A tyrosine, set in a helix between a lysine and an arginine, marks the site studied here on the endoribonuclease YbeY from a Rhodospirillaceae bacterium. Its partner is an 87-residue minibinder with three helices and a long loop between the second and third. Every structure and binding outcome below comes from a prediction, and none from a measurement.

Target sequence: MLMLILRKGTMAEQGKVQKELYLVRLMADRADTLTICLRDDEPKWHNLKFDVGMCCEAALRASFEAAGQIAVRGEVSILLSSDSVIARLNRKYRGVEGPTNVLSFPAASISSRFEPEIPPLLGDIVVAFETLVEEAEAARITIRAHLAHMVVHGALHLLGFDHQVGAEAEVMEKLEVESLQSLGIGSPYLESSLRG

Starting binder: MSREDFSEEDVLAAEKLYRALRRRLLSSDEFDAELFADYAFTRSIYSRFVYGPPLISGSDGSPLDDEFYLRRFKEMYKEYLEAKEKR

Predicted starting complex, target first:
């Protein structure tokens, strides 16, 4: 078909043509159906010694694979932010004072009904830089490993997993361990009973 | 909790608000945390009407109170509509 030919014939302009190619890829190629929109509002993210964008993308894809969601279409938004921003979000939408390491805002399939030319937004993940670094130091793990874990954790919440009851917590933790191990990162839970 | 208290008009209004906030967010060169928060919250409320809970999660996992979130949404939505109509 026709879709592959259209992609070849329309690669001429940056803006409108690239949007058309993106839509065709989403319709024609499952491997291109999960995309990430990455933004930051904290310059300190750029001082890290690894590719933060690649880390976030790999962690997101690993979490979806571990959860068996290889066929999911859509976009995940990740905001690499700060304690001050996430504390305001935490207070405004959860009534909790102070920062946290990650917040997730689920939104599955909302855009497909009202904006059919763009991929559905699955949700947003917000990560706080200062809390992330402090926790990584306290746990004696790399910032990269902790960032990957926070993105995996947030992504599983977007997929509907939770950890409020024992059985659900065990499933979610297992998926987190599987996700991180596929990235070459050790389990954050194997030492939890001994570390305190 | 099924949302019998939310009318089809409320769902359509959430859609209108969601779209307006999204356009402002995407058209801005500079990130605005308050605009993002309003967008994400409004989108989450709409998604809840269609797909159910949960709305927002942190690393501690648990939303504190579904009634708190719903009351806050109704208050924010009413204030937004009043402000928009006065303009």
């Amino acid at each position: 078909m026709l879709m592959l030919i259209l992609r070849k014939g329309t690669m001429a302009e940056q803006g409108k043509v690239q949007k058309e190619l993106y839509l065709v890829r989403l319709m024609a190629d499952r491997a291109d159906t999960l995309t990430i929109c990455l933004r930051d509002d904290e310059p300190k993210w750029h001082n890290l010694k690894f590719d933060v964008g690649m880390c976030c993308e790999a962690a997101l894809r690993a979490s979806f694979e571990a959860a068996g969601q290889i066929a999911v279409r859509g976009e995940v938004s990740i905001l690499l932010s700060s304690d001050s921003v996430i504390a305001r979000l935490n207070r405004k939408y959860r009534g909790v004072e102070g920062p946290t390491n990650v917040l997730s805002f689920p939104a599955a399939s909302i855009s497909s009904r009202f904006e059919p030319e763009i991929p559905p937004l699955l949700g947003d993940i917000v990560v706080a830089f200062e809390t992330l670094v402090e926790e990584a130091e306290a746990a004696r793990i790399t910032i990269r490993a902790h960032l990957a874990h926070m993105v995996v954790h947030g992504a599983l919440h977007l997929l509907g997993f939770d950890h409020q009851v024992g059985a659900e917590a065990e499933v979610m933790e297992k998926l987190e361990v599987e996700s991180l191990q596929s990235l070459g990162i050790g389990s954050p839970y194997l030492e939890s009973s001994l570390r305190g | 909790m099924s949302r019998e208290d939310f009318s089809e008009e409320d769902v359509l209004a959430a859609e209108k608000l969601y779209r307006a906030l999204r356009r402002r967010l995407l058209s801005s060169d500079e990130f605005d945390a308050e605009l993002f928060a309003d967008y994400a919250f409004t989108r989450s409320i709409y998604s809840r009407f269609v797909y159910g809970p949960p709305l927002i999660s942190g690393s501690d996992g648990s939303p504190l109170d579904d009634e708190f979130y719903l009351r806050r949404f109704k208050e924010m939505y009413k204030e937004y509509l009043e402000a928009k109509e006065k303009r």

Each design is compared with the working design, the best so far. Replacements are always in the binder, and target residues are identified as such.

## Design 1

Problem: What does Asp38→Ala, in helix 2, do to the starting binder?

Solution: Computed binding goes up, making this the working design. Asp38 forms a salt bridge with target Lys92 and hydrogen bonds with target Tyr93. Alanine keeps only the backbone bond to Tyr93, while binder Phe41 gains contact with target Phe105. The charged group apparently costs more than it returns, perhaps because it must shed water.

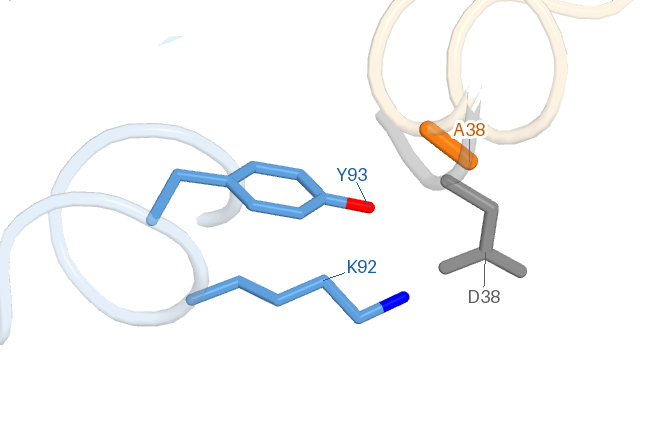
Asp38→Ala beside target Lys92 and Tyr93, with the old side chain gray, the new one orange and target residues blue. Throughout, dashed lines are the polar contacts of just the one model drawn; only those that persist from model to model count as bonds in the text.

## Design 2

Problem: How do Leu25→Ile in helix 1 and Arg72→Leu in helix 3 fare?

Solution: The pair is predicted to be tolerated, without gain, and is not kept. Position 25 has no lasting target contact either way. Leu72 removes a positive charge near target Lys92 and touches Tyr93 too, but binder Glu34 loses its salt bridge to that lysine, possibly cancelling any benefit.

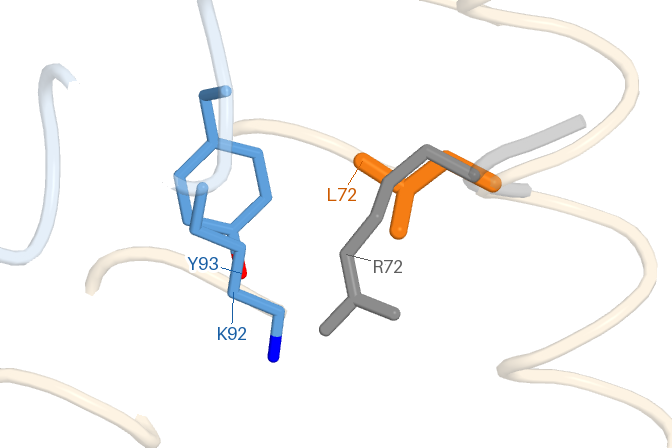
Arg72→Leu with target Lys92 and Tyr93.

## Design 3

Problem: What follows from Ala37→Arg in helix 2?

Solution: Computed binding goes down sharply. Ala37 rests against target Leu89 and Tyr93, and with arginine the binder has no reliable placement. A long, charged side chain probably cannot fit this close, hydrophobic contact.

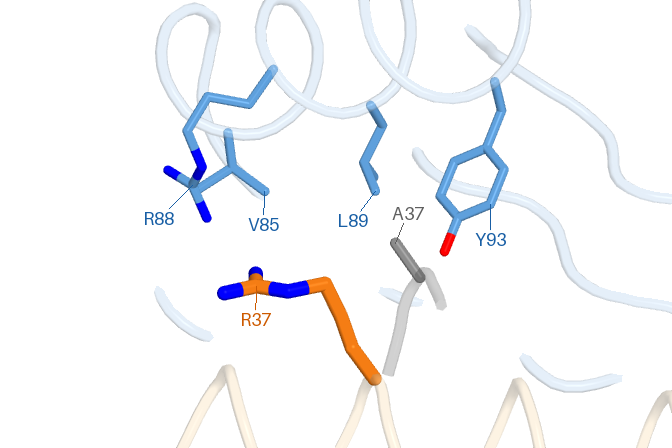
Ala37→Arg among target Val85, Arg88, Leu89 and Tyr93.

## Design 4

Problem: What happens with Ser28→Ala in the first loop and Glu34→Lys in helix 2?

Solution: The design comes out far behind in the prediction, its docking uncertain. Ser28 has no regular partner on the target, whereas Glu34 pairs with target Arg88 and Lys92. Charge repulsion is the likely cause, though the lysine is not tested alone.

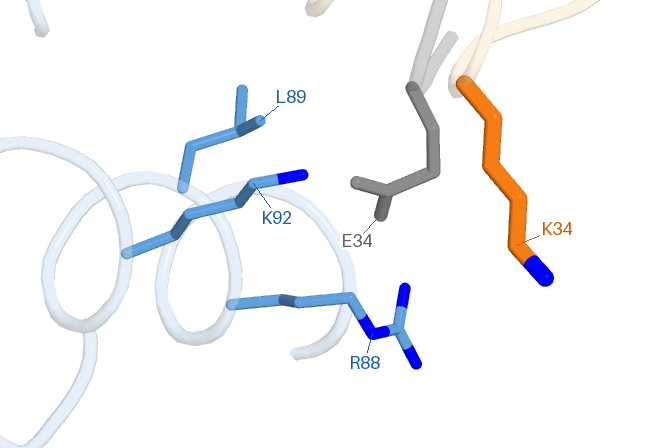
Glu34→Lys with target Arg88, Leu89 and Lys92.

## Design 5

Problem: How does helix 2 respond to Phe41→Tyr and Arg43→Ile?

Solution: The pair is predicted to be severely damaging, leaving no dependable complex. Phe41 lies against target Tyr93 and Phe105, where a hydroxyl may not fit. Arg43 touches target Ala107, Ile110 and Leu121 and pairs with Asp124, a salt bridge isoleucine cannot make. Either change could be responsible.

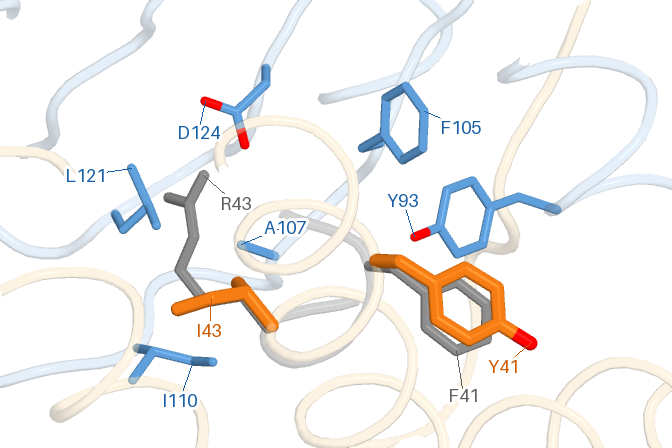
Phe41→Tyr and Arg43→Ile with target Tyr93, Phe105, Ile110 and Asp124.

## Design 6

Problem: Where do Ala38→Ile in helix 2 and Ile56→Leu in the long loop lead?

Solution: The binder is predicted to bind much more weakly, and its position is unresolved. Branched isoleucine may crowd the backbone bond from position 38 to target Tyr93. Leucine may also fit differently from Ile56 against target Arg94 and Phe105.

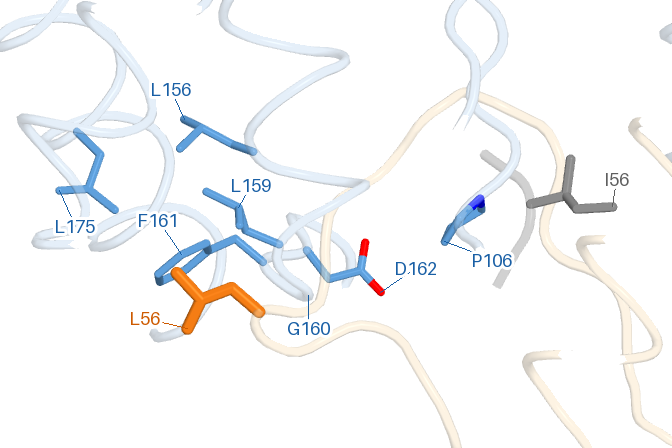
Ile56→Leu, laid onto the earlier design's pose, with target Pro106, Leu156 and Phe161.

## Design 7

Problem: What comes of Arg19→Gly in helix 1 and Phe68→Tyr in helix 3?

Solution: Computed binding goes down, with no trustworthy arrangement. Arg19 touches target Phe114, and Phe68 covers target Lys92 through Gly95. Glycine removes a side chain and may loosen the helix, while tyrosine adds a polar group; their effects cannot be separated.

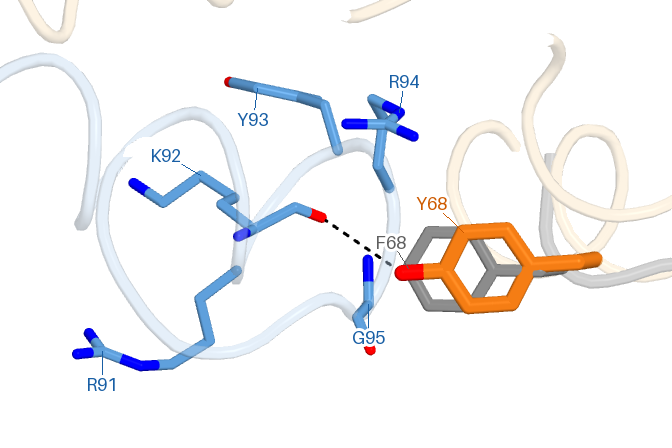
Phe68→Tyr beside target Arg91 through Gly95.

## Design 8

Problem: What is the effect of Ser28→Ala in the first loop with Ala33→Gly in helix 2?

Solution: This design comes out behind in the prediction and cannot be placed with confidence. Ala33 only grazes target Asp41, Leu79, Val85 and Leu89, and Ser28 has no stable contact, so the contacts explain little.

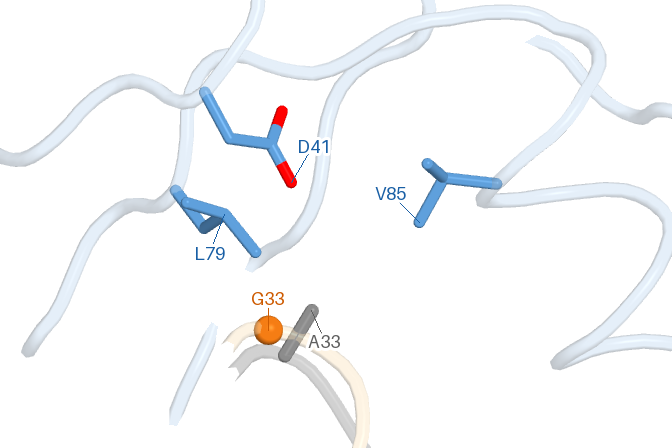
Ala33→Gly near target Asp41, Leu79 and Val85.

## Design 9

Problem: How do Ser59→Gly and Leu64→Ala, both in the long loop, compare?

Solution: The binder is predicted to bind more tightly, and both replacements enter the working design. Ser59 hydrogen bonds with target Thr100 and Asn101. Glycine gives up Asn101, reaches Thr100 through its backbone and keeps the main-chain pairing with target Val102, perhaps letting the loop settle more easily. Position 64 brushes target Arg94 before and after. Neither replacement can be credited alone.

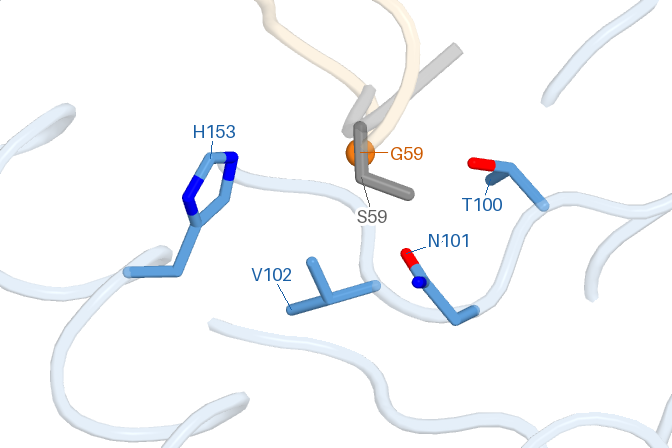
Ser59→Gly with target Thr100, Asn101, Val102 and His153.

## Design 10

Problem: What do Arg22→Gln in helix 1 and Ser44→Pro in helix 2 bring?

Solution: Computed binding goes down steeply, and no clear complex emerges. Glutamine cannot reproduce the salt bridge from Arg22 to target Glu115. Proline removes the hydroxyl that bonds to the backbone of target Pro106 and, probably more seriously, interrupts the helix.

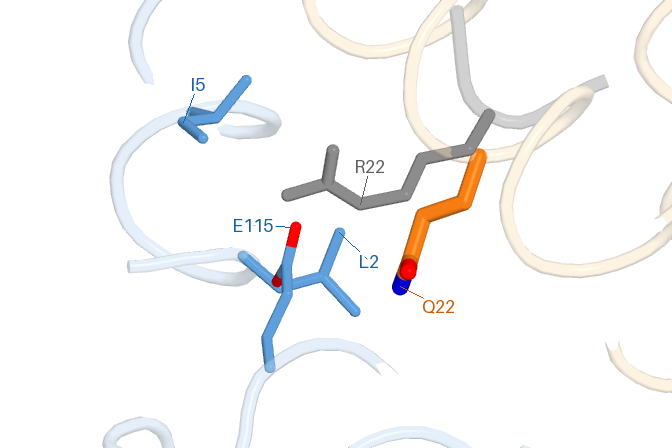
Arg22→Gln, laid onto the earlier design's pose, with target Leu2, Ile5 and Glu115.

## Design 11

Problem: What about Ser44→Trp and Ser47→Pro, a turn apart in helix 2?

Solution: Together they are predicted to be highly damaging, with the binding geometry left in doubt. The serines bond to the target backbone at Pro106 and Ala108, respectively. Tryptophan may be too bulky for so close an approach, and proline may bend the helix.

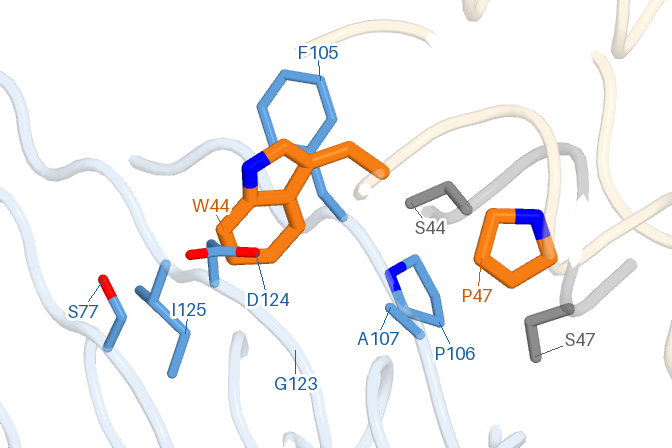
Ser44→Trp and Ser47→Pro, laid onto the earlier design's pose, with target Phe105, Pro106, Ala107 and Asp124.

## Design 12

Problem: What results from Ala37→Gly in helix 2 and Pro53→Leu in the long loop?

Solution: The pair comes out far ahead in the prediction and is carried forward. Leu53 lies against target Ala107 and Ala108, where proline has no consistent contact. Gly37 only skims target Leu89, Tyr93 and Phe105, while binder Ala33 and Phe36 gain contacts with target Val85 and Val126, respectively. Added hydrophobic surface and a reseated helix could both contribute.

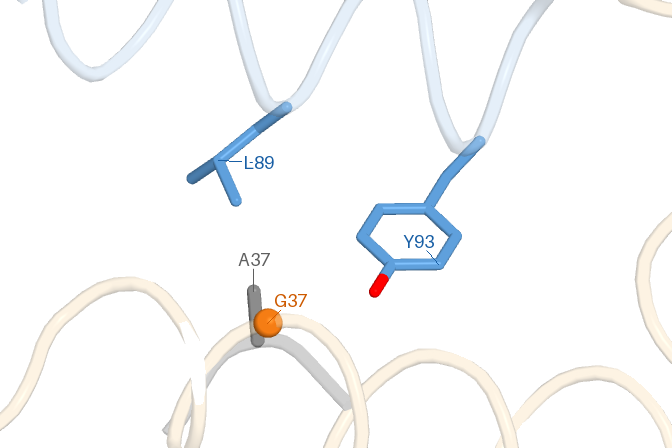
Ala37→Gly beside target Leu89 and Tyr93.

## Design 13

Problem: How does the long loop take Ile56→Pro and Ser57→Ile?

Solution: Computed binding stays about level, and the working design stands. Pro56 retains target Phe105 but loses Arg94 and Leu103. Ile57, like serine, touches target His157 and pairs with the backbone of Ser104, a bond that needs no particular side chain.

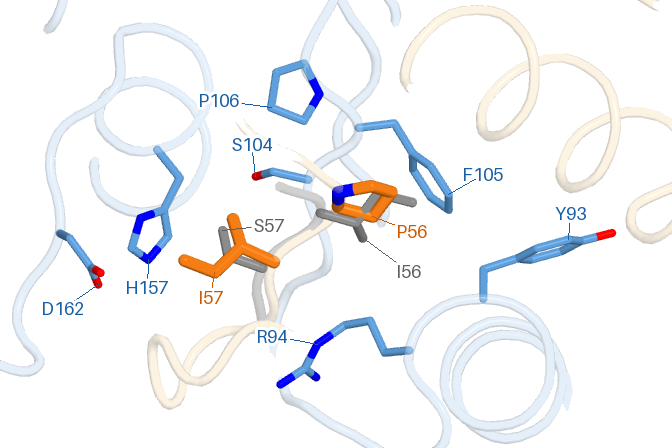
Ile56→Pro and Ser57→Ile with target Arg94, Ser104, Phe105 and His157.

## Design 14

Problem: What changes with Ser47→Arg in helix 2 and Arg72→Lys in helix 3?

Solution: The design is predicted to bind far more weakly. Arg47 keeps target Ala107 and reaches Ile110, but loses serine's hydrogen bond to the Ala108 backbone. Lys72 still touches target Tyr93 but loses arginine's bond to the Lys92 backbone. Either loss may matter, as may the extra bulk at position 47.

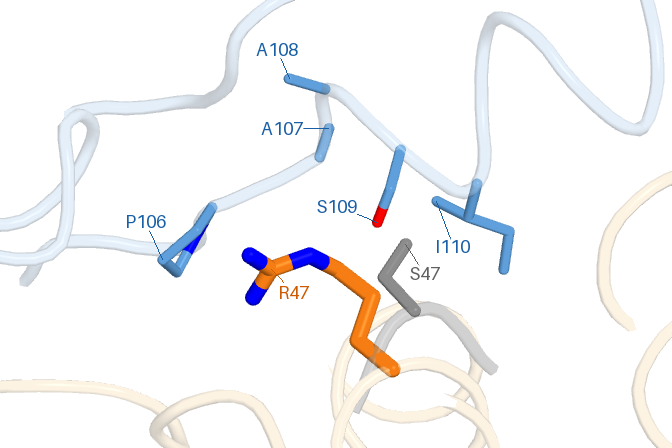
Ser47→Arg beside target Pro106 through Ile110.

## Design 15

Problem: What does Ser62→Lys do in the long loop?

Solution: It is predicted to be tolerated, with no advantage, and is not adopted. Both residues bond to target Arg94 through their backbone, which probably explains why the side chain matters little.

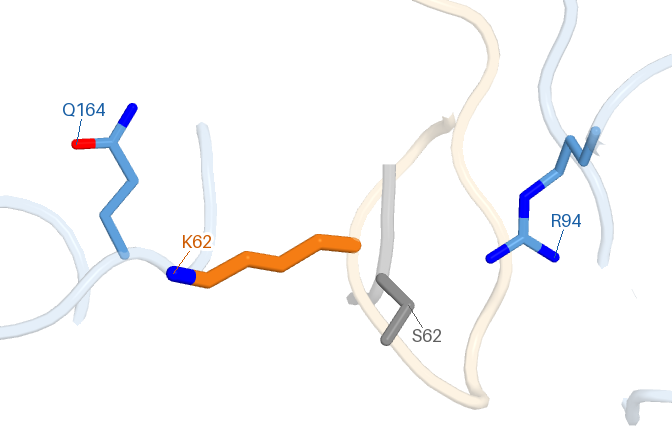
Ser62→Lys with target Arg94 and Gln164.

## Design 16

Problem: How do Ile56→Val and Ser57→Val perform in the long loop?

Solution: Computed binding goes down. Val56 still meets target Arg94, Leu103 and Phe105, and Val57 keeps target Ser104 and His157, so local contacts do not explain the drop. Farther away, binder Tyr18 and Arg43 both lose target Glu117, which may contribute.

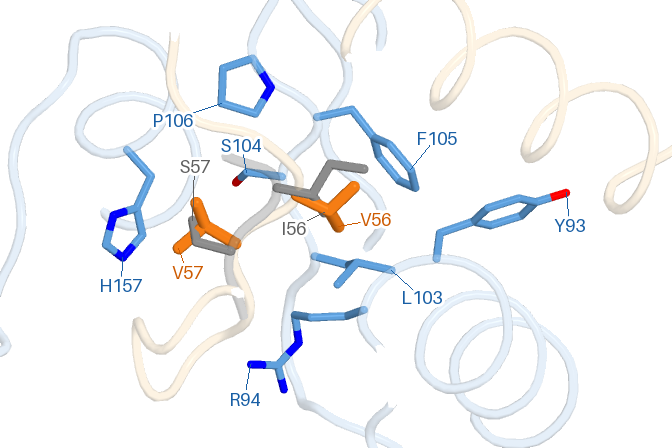
Ile56→Val and Ser57→Val, with the old binder laid onto the new pose, near target Arg94, Leu103, Phe105 and His157.

## Design 17

Problem: What is the outcome of Phe68→Asn in helix 3?

Solution: The replacement is predicted to be damaging. The phenylalanine ring spans target Lys92, Tyr93, Arg94 and Gly95, whereas small, polar asparagine holds none of them steadily. This stretch seems to reward a broad nonpolar cover.

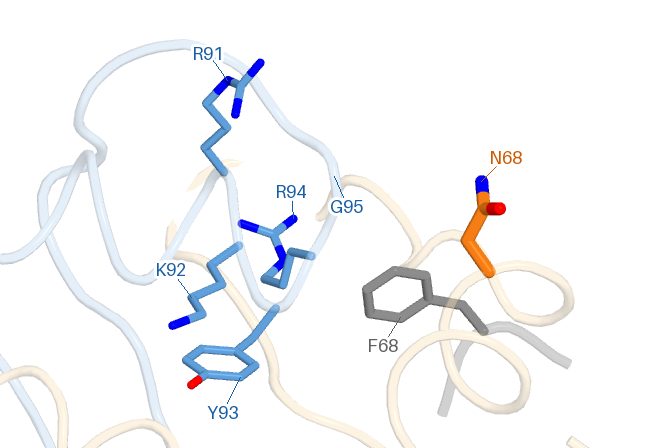
Phe68→Asn beside target Arg91 through Gly95.

## Design 18

Problem: What follows from Ser44→Ala in helix 2 and Leu55→Gly in the long loop?

Solution: The pair is predicted to be advantageous and is kept. Position 44 trades a hydrogen bond to the backbone of target Pro106 for contact with Phe105. Leu55 only brushes target Pro106, and glycine lightly meets both it and Ser104. Alanine may suit the helix and the neighboring ring, though glycine's flexibility could also help.

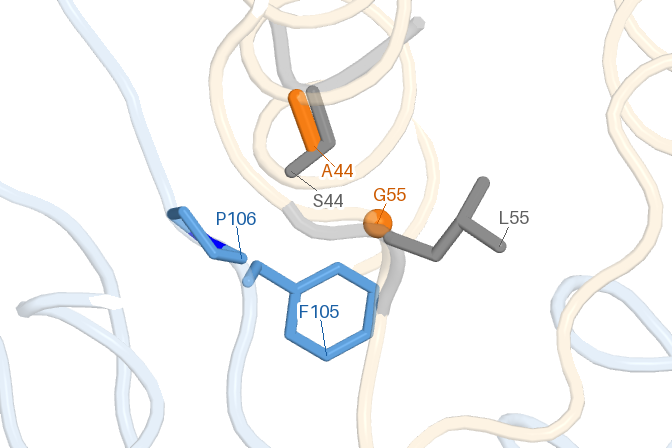
Ser44→Ala and Leu55→Gly with target Phe105 and Pro106.

## What the target favors

Design 18 is the best overall and comes out far ahead of the starting binder in the prediction. It carries Ala37→Gly, Asp38→Ala, Ser44→Ala, Pro53→Leu, Leu55→Gly, Ser59→Gly and Leu64→Ala.

Final binder: MSREDFSEEDVLAAEKLYRALRRRLLSSDEFDAELFGAYAFTRAIYSRFVYGLPGISGGDGSPADDEFYLRRFKEMYKEYLEAKEKR

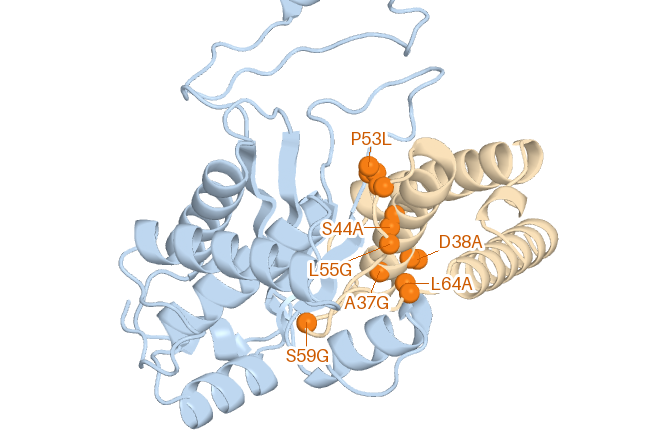
The final complex, with the target pale blue, the binder pale orange and side chains that differ from the start as orange spheres.

The predictions favor small residues at binder positions 37, 38 and 44, where helix 2 approaches target Tyr93 and Phe105. Around them, they favor nonpolar cover: binder Phe41 and Phe68 at target Tyr93, and binder Leu53 at target Ala107 and Ala108. Binder Glu34 complements target Arg88 and Lys92, binder Arg43 pairs with target Glu117, and binder Ser47 bonds to the target backbone. The long loop pairs its own backbone with the target at positions 57 and 59, with glycine kept at 59.

Single replacements argue most directly against arginine at binder position 37, aspartate at 38 and asparagine at 68. Paired replacements suggest, less firmly, avoiding positive charge at 34, bulk at 38, 44 or 47, and proline within helix 2.